Engineer: The target is an XkdX family protein, with this sequence: MAKVKTYEFWFVQNKMYASKTIKRVHWWNKWLIMYGCIVLAKCKFKAIDITDEDALTIAKIEFEEDGYYEEVMGVRV

The starting binder is a nanobody of 115 residues: QLQLVESGGGLVQAGGSMRLSCAASRNIFKYYVGWHRQAPGKQRELVAKIVVTSPNYADSVKGRFTISRDNTKNTVYLQMNSLKVEDTAVYYCAAHDLRTETDYWGQGTQVTVSS

A model of the two together, with the target as the first chain:
């Protein structure tokens, strides 16, 4: 039996350059993300039998439904 | 509200094939979408599920059944091959929203496998 995993994603804006991206959050990287980025939105859910790539896809859809779209150099990606 | 409608069920001889369809009232790409079945006098059991690109199957159907999706039609399919009499059941489409933990169910479609 696969175990339930908790996924946490933050939609962030980099403090140093014009990018907005989704980052997967772990206990070990939270502080680094907050140091380098402004957290604009959060998405957390529990899932089973899913790849990390597909979990990120779900998070992207959830953020887009709330109006948050990834941007690199001010261009939506 | 998400609505799910199953179709494609019916009578088939053992060893045959059948494809079930689950049409959704809106985009379901982010949901767990799956097929459950319930035979008379038995508990409902998960047969197959898919989320994004990740399929998963019950051991009893692995290698015989294939779940797939067509996002342009908001439809999930269950291709059932090498059918056995014990596959006889009402098949239900279900969707699960991971964020709200809400479940949605169709009305079911009968699959009868005769020997």
């Amino acid at each position: 039996m696969a175990k339930v995993k908790t996924y946490e994603f933050w939609f962030v804006q980099n403090k140093m350059y014009a990018s907005k991206t989704i980052k997967r959050v772990h206990w070990w990287n939270k502080w680094l993300i907050m140091y380098g980025c402004i957290v604009l939105a959060k998405c957390k859910f529990k899932a089973i039998d899913i790849t990390d790539e597909d979990a990120l896809t779900i998070a992207k859809i959830e953020f887009e439904e709330d109006g948050y779209y990834e941007e690199v150099m001010g261009v939506r990606v | 509200q998400l609505q799910l409608v199953e179709s494609g069920g019916g009578l088939v001889q053992a060893g045959g094939s059948m494809r079930l369809s689950c049409a959704a009232s809106r985009n379901i790409f982010k949901y767990y979408v799956g097929w459950h079945r319930q035979a008379p006098g038995k508990q409902r059991e998960l047969v197959a599920k898919i989320v994004v690109t990740s399929p998963n199957y019950a051991d009893s159907v692995k290698g015989r059944f294939t779940i797939s999706r067509d996002n342009t039609k908001n439809t999930v399919y269950l291709q059932m091959n090498s059918l056995k009499v014990e596959d006889t059941a009402v098949y239900y489409c279900a969707a699960h929203d991971l964020r709200t933990e809400t479940d949605y169910w169709g009305q079911g479609t009968q699959v009868t496998v005769s020997s």

How does it sit on the target?

Analyst: The structures and binding outcomes here are all computed, and none comes from an experiment. Numbering is sequential along each chain and follows no antibody scheme.

In CDR1, binder F29 and K30 rest against I61 on a target helix, and K30 forms salt bridges with target E62 and E65. Binder Y32 lies against target A47 and I48, hydrogen bonding to the I48 backbone.

In CDR2, binder V51 touches target I50 and I58, while V52 covers target D54, T57 and I58. Binder T53 and S54 hydrogen bond to target D54, and binder K49 and N56 meet target D49.

In CDR3, binder L98 sits on the target's strand residues F45 and A47. Binder R99 pairs with target E62, which also has the like charge of binder D97 nearby.

Engineer: Tell me whether K30R with Y32E hurts or helps binding.

Analyst: It hurts, in the prediction. The variant has no reliable pose, so I can't say what becomes of the lysine's salt bridges or the tyrosine's backbone bond, and the pair doesn't show which mutation is responsible. The starting design remains the current lead.

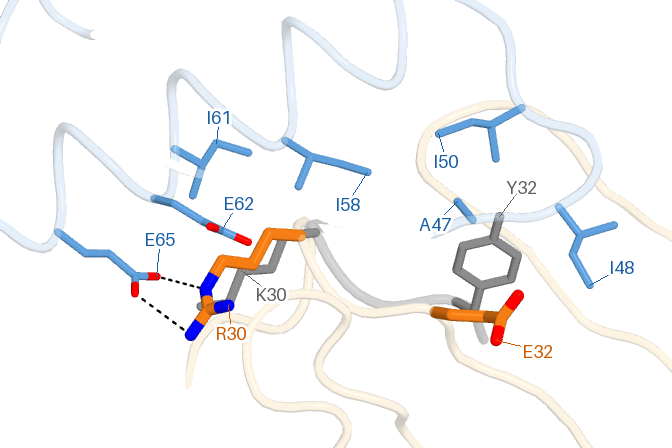
Binder K30R and Y32E near target A47, I48, I61, E62 and E65, with old side chains gray, new ones orange and target residues blue. Only one of the repeated predictions is pictured each time, with dashes for its possible hydrogen bonds; some don't hold up in repeat predictions, and the text doesn't count them.

Engineer: Would F29L help or hurt the interaction?

Analyst: It is predicted to help. Leucine keeps the ring's contact with target I61, and binder T53 now also nestles against target D54. A smaller hydrophobic side chain may let the binder settle better along the helix. This variant becomes the current lead.

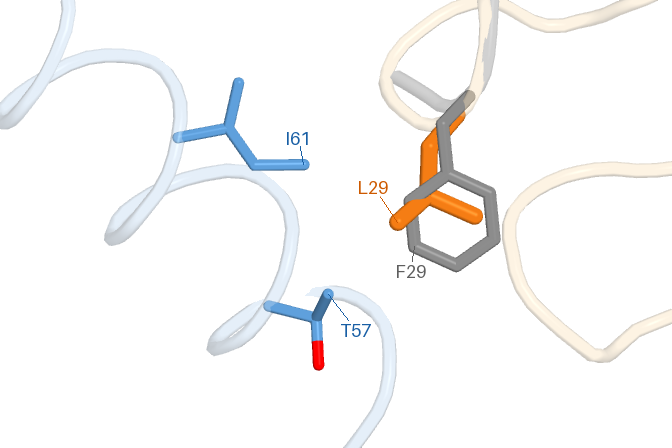
Binder F29L beside target T57 and I61.

Engineer: Does L98D strengthen binding?

Analyst: No, predicted binding gets much weaker. Leucine covers target F45 and A47, whereas the aspartate variant has no dependable placement. Burying a charge against those nonpolar side chains is probably costly.

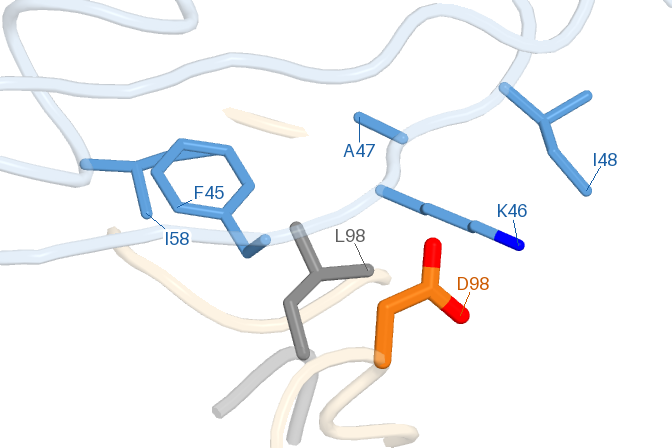
Binder L98D with target F45, A47 and I58.

Engineer: Do R26N and N56P together hurt or help?

Analyst: They hurt modelled binding badly. In the current lead, binder R26 forms a salt bridge with target E65 and binder N56 touches target D49. The variant's pose is uncertain. Losing the charge could matter, as could proline's constraint on the backbone.

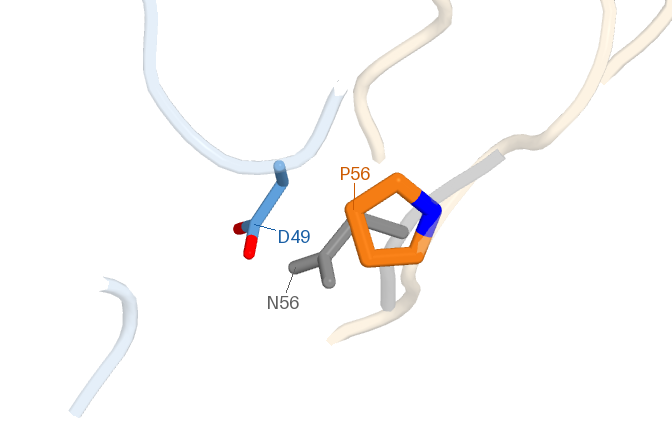
Binder N56P next to target D49.

Engineer: Would Y32E alone help or hurt?

Analyst: It should help, by the prediction, and it is carried forward. Glutamate gives up the tyrosine's contacts with target A47 and I48 and makes no lasting ones of its own. Binder K49 and N56 also lose their hold on target D49. The contacts don't explain this gain.

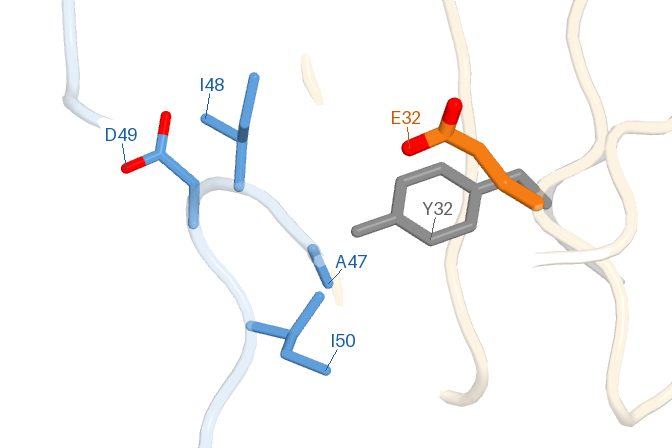
Binder Y32E with target A47, I48, D49 and I50.

Engineer: Does adding K30R to that design strengthen binding?

Analyst: No, computed binding is far weaker. Arginine touches target I61, E62 and E65 and bridges to the glutamates just as lysine does, so the cause isn't evident. The result does point to K30R as the liability in its earlier pairing with Y32E.

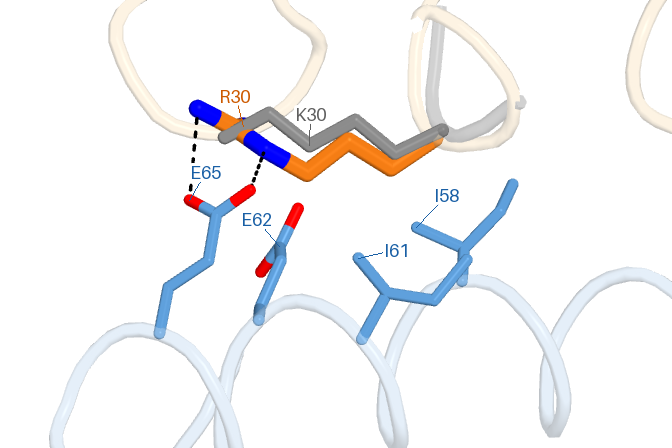
Binder K30R facing target I61, E62 and E65.

Engineer: Say whether N56G with L98V hurts or helps.

Analyst: It is predicted to hurt a great deal. Glycine drops a faint contact with target D49, and valine reaches target F45 but no longer A47. Binder K49 gains a bond to the target's I48 backbone, and binder R99 replaces R26 in pairing with target E65. Poorer coverage of the strand may contribute, though neither mutation is isolated.

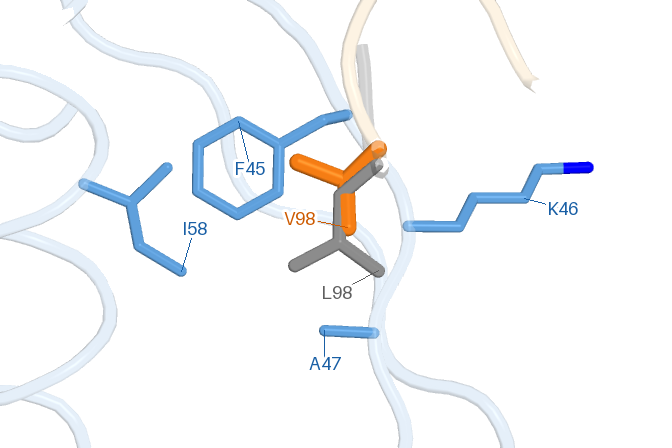
Binder L98V with target F45, A47 and I58.

Engineer: Would V52K help or hurt the interaction?

Analyst: It would hurt severely, according to the model. Valine fits against target D54, T57 and I58, while lysine leaves no trustworthy pose. Despite the nearby aspartate, this patch of helix seems to suit a compact nonpolar residue better than a long charged one.

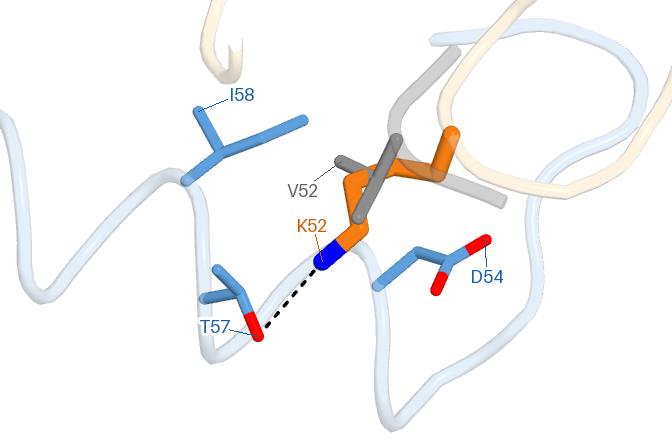
Binder V52K against target D54, T57 and I58.

Engineer: Does L98F with T100Y strengthen binding?

Analyst: Yes, predicted binding is stronger, making this the current lead. Phenylalanine keeps target F45 and A47 and extends to I58. Binder position 100 has no consistent target contact as either threonine or tyrosine, and binder T53 loses its backbone bond to target D54. The wider hydrophobic contact could help, but neither mutation can take the credit alone.

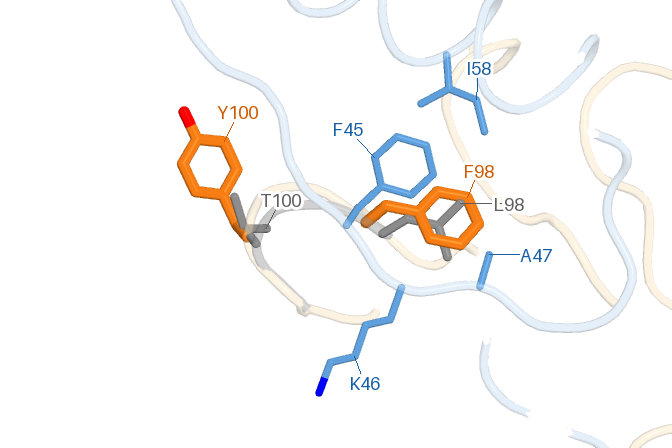
Binder L98F and T100Y with target F45, A47 and I58.

Engineer: Tell me whether F98I hurts or helps.

Analyst: It hurts sharply in the prediction. Isoleucine holds target F45 but loses A47 and I58. Binder T53 regains its backbone bond and binder R99 touches target C43, without making up the difference. Like valine, isoleucine branches close to the backbone, which may keep it from spanning this patch.

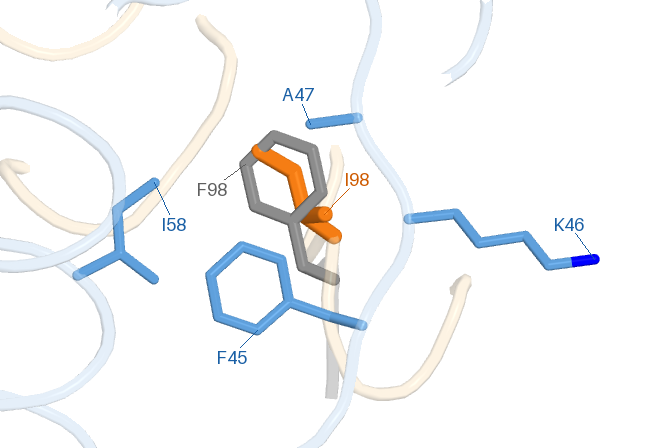
Binder F98I beside target F45, A47 and I58.

Engineer: Would D97S with F98L help or hurt?

Analyst: The pair is expected to help, and both mutations enter the current lead. Serine only grazes target E62 and removes the negative charge beside it. Leucine keeps target F45 and A47 but gives up I58. Binder R99 gains contact with target C43 and a bond to the K42 backbone, and binder T53's backbone bond to target D54 returns. Relief of charge repulsion is a plausible reason, although D97S isn't seen alone.

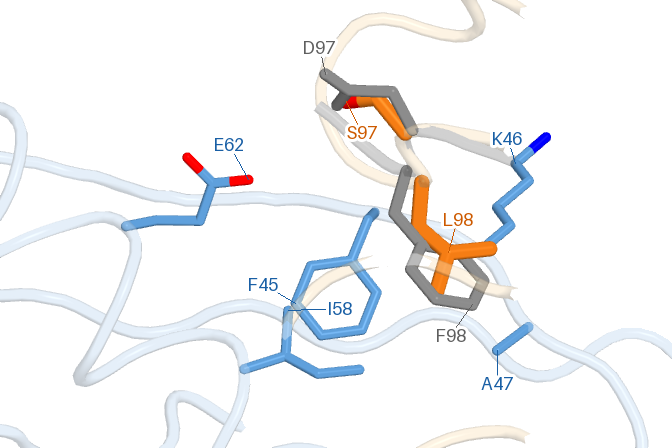
Binder D97S and F98L with target F45, A47, I58 and E62.

Engineer: Does L29I strengthen binding?

Analyst: No, modelled binding stays about the same. Both isomers lean on target I61, suggesting that this contact tolerates either branching pattern. The current lead keeps leucine.

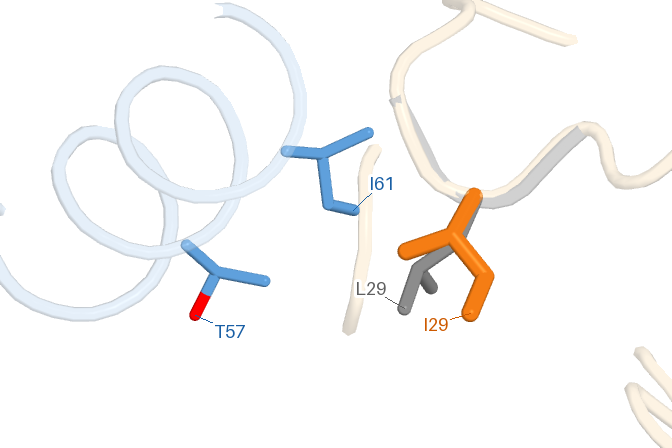
Binder L29I near target T57 and I61.

Engineer: Does K30Y hurt or help?

Analyst: It hurts predicted binding heavily. Lysine lays its carbon chain against target I61 and offers a positive charge to E62 and E65. Tyrosine cannot form those salt bridges, which may be part of why the variant finds no convincing pose.

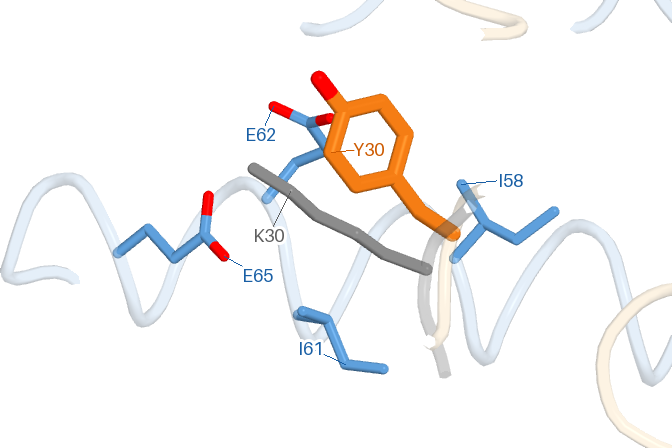
Binder K30Y with target I61, E62 and E65.

Engineer: Would K30M help or hurt?

Analyst: It is predicted to hurt greatly, again leaving the placement unresolved. Methionine is long and flexible like lysine, but uncharged. Taken with the tyrosine and arginine variants, this suggests that the acidic helix favors both lysine's charge and its shape.

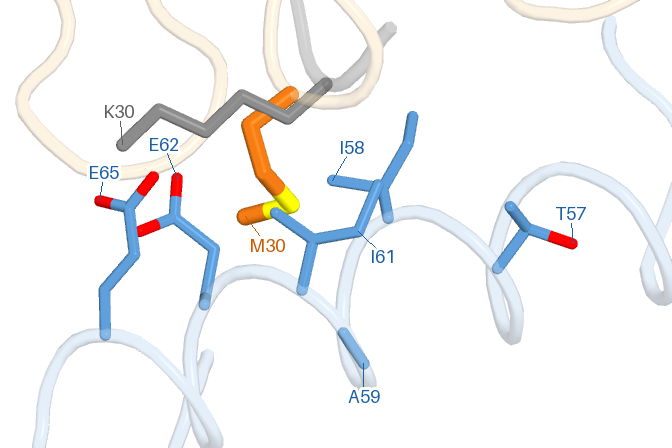
Binder K30M, laid onto the earlier design's pose, near target I61, E62 and E65.

Engineer: Does V51I strengthen binding?

Analyst: No, computed binding is essentially unchanged. Either residue touches target I50. With isoleucine, binder V52 loses contact with target T57 and binder S54 loses its hydrogen bond to target D54, at no clear net cost. Valine stays.

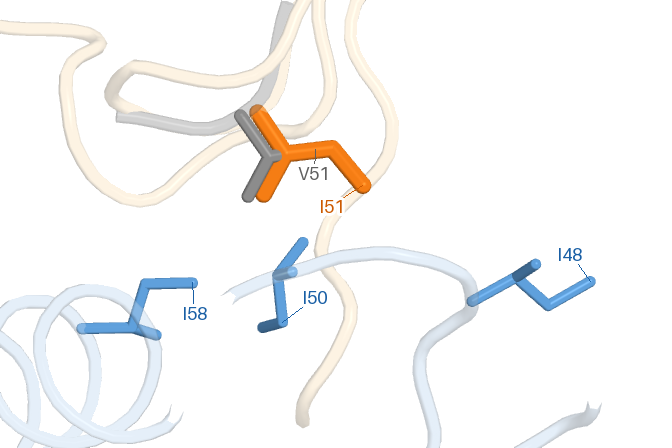
Binder V51I among target I48, I50 and I58.

Engineer: Say whether R99Y hurts or helps.

Analyst: It hurts, by the prediction. Tyrosine still lies against target C43 and E62, but lacks arginine's salt bridges to target E62 and D66 and its bond to the K42 backbone. Packing alone apparently can't replace those polar interactions.

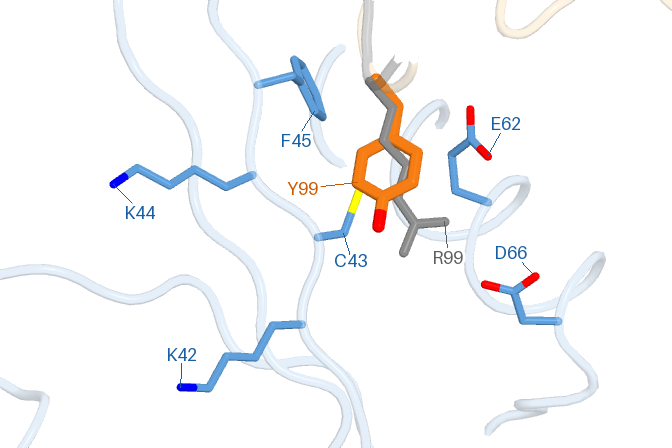
Binder R99Y with target K42, C43, E62 and D66.

Engineer: Would R99W help or hurt the interaction?

Analyst: It would hurt, with a large predicted loss. Tryptophan keeps target C43 and E62 and adds K44, yet forfeits the same salt bridges and backbone bond. More aromatic surface seems a poor trade for a positive charge here.

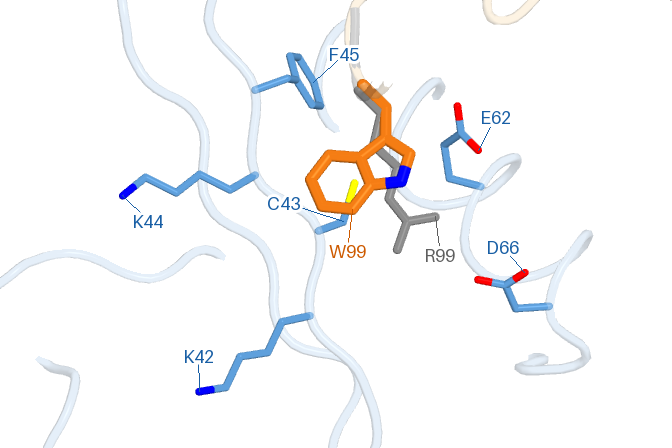
Binder R99W with target K42, C43, K44, E62 and D66.

Engineer: Does S54G with L98V strengthen binding?

Analyst: No, binding is expected to be much weaker. In the current lead, serine touches target I50 and hydrogen bonds to target D54, while leucine covers target F45 and A47. No clear pose emerges for the variant. The missing hydroxyl, the shorter hydrophobic side chain or both could be responsible.

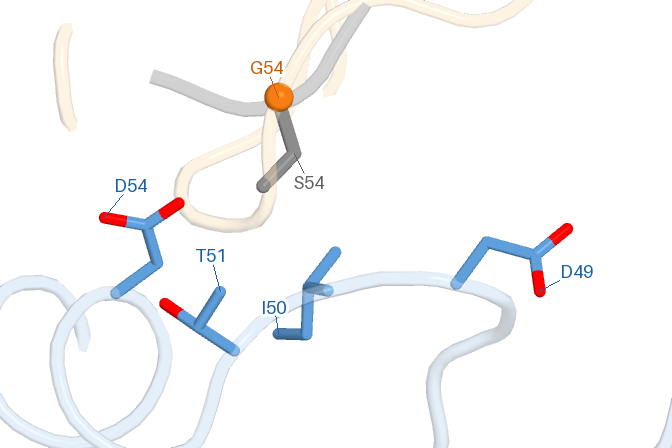
Binder S54G, laid onto the earlier design's pose, near target I50, T51 and D54.

Engineer: Tell me whether K30R with R99K hurts or helps.

Analyst: It hurts modelled binding badly, though both charges are preserved. Binder R30 keeps its packing and the salt bridge to target E62, but loses the one to E65. Binder K99 still touches target C43 and E62 and pairs with D66, but loses the E62 salt bridge and the K42 backbone bond. Since K30R is damaging by itself, the share due to R99K is unclear.

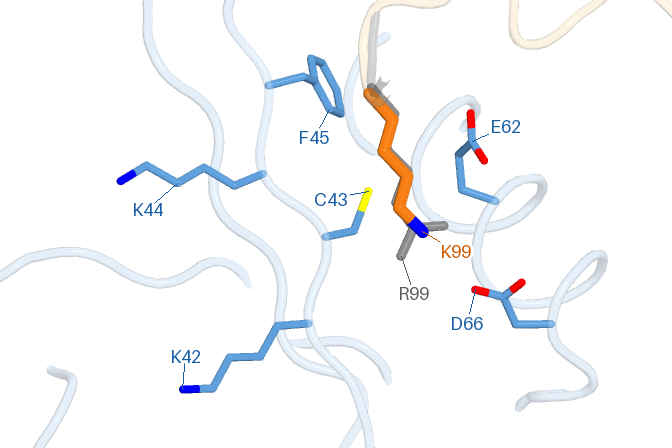
Binder R99K beside target K42, C43, E62 and D66.

Engineer: Which design comes out best overall?

Analyst: The one carrying F29L, Y32E, D97S and T100Y, with leucine back at position 98. It is predicted to bind far better than the start, and its interface is modelled with confidence.

Its sequence is: QLQLVESGGGLVQAGGSMRLSCAASRNILKYEVGWHRQAPGKQRELVAKIVVTSPNYADSVKGRFTISRDNTKNTVYLQMNSLKVEDTAVYYCAAHSLRYETDYWGQGTQVTVSS

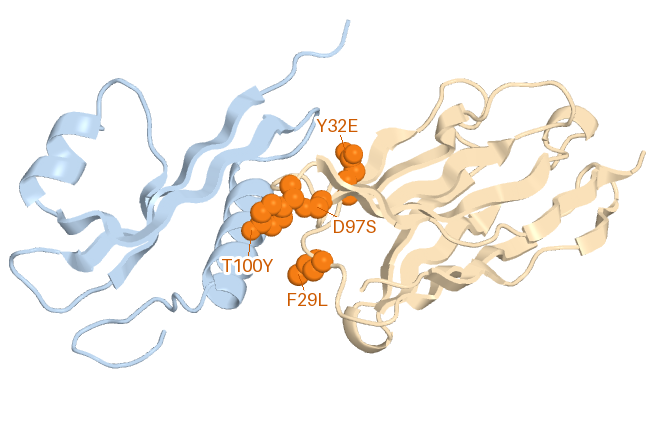
The whole final complex, with the target pale blue, the binder pale orange and the side chains that differ from the start as orange spheres.

Engineer: What does this target want from a binder?

Analyst: The predictions favor specific positive side chains facing its acidic helix. Binder K30 pairs with target E62 and E65, and binder R26 also reaches E65. Binder R99 links target E62 and D66 with the K42 backbone. Next to it, the best design has a neutral serine at 97.

They also favor well-fitted nonpolar residues: leucine or phenylalanine at binder 98 across target F45 and A47, leucine or isoleucine at binder 29 on target I61, valine or isoleucine at binder 51 on target I50, and valine at binder 52 against target T57 and I58. The small polar binder residues T53 and S54 supply hydrogen bonds to target D54. Binder E32 is preferred to tyrosine without any steady contact, while Y100's own contribution is unknown.

The predictions argue against arginine, methionine or tyrosine at binder 30, tyrosine or tryptophan at 99, lysine at 52, and aspartate or isoleucine at 98. Valine at 98 looks poor too, though it appears only alongside other mutations. At these positions, the shape of a side chain seems to matter along with its charge or hydrophobicity.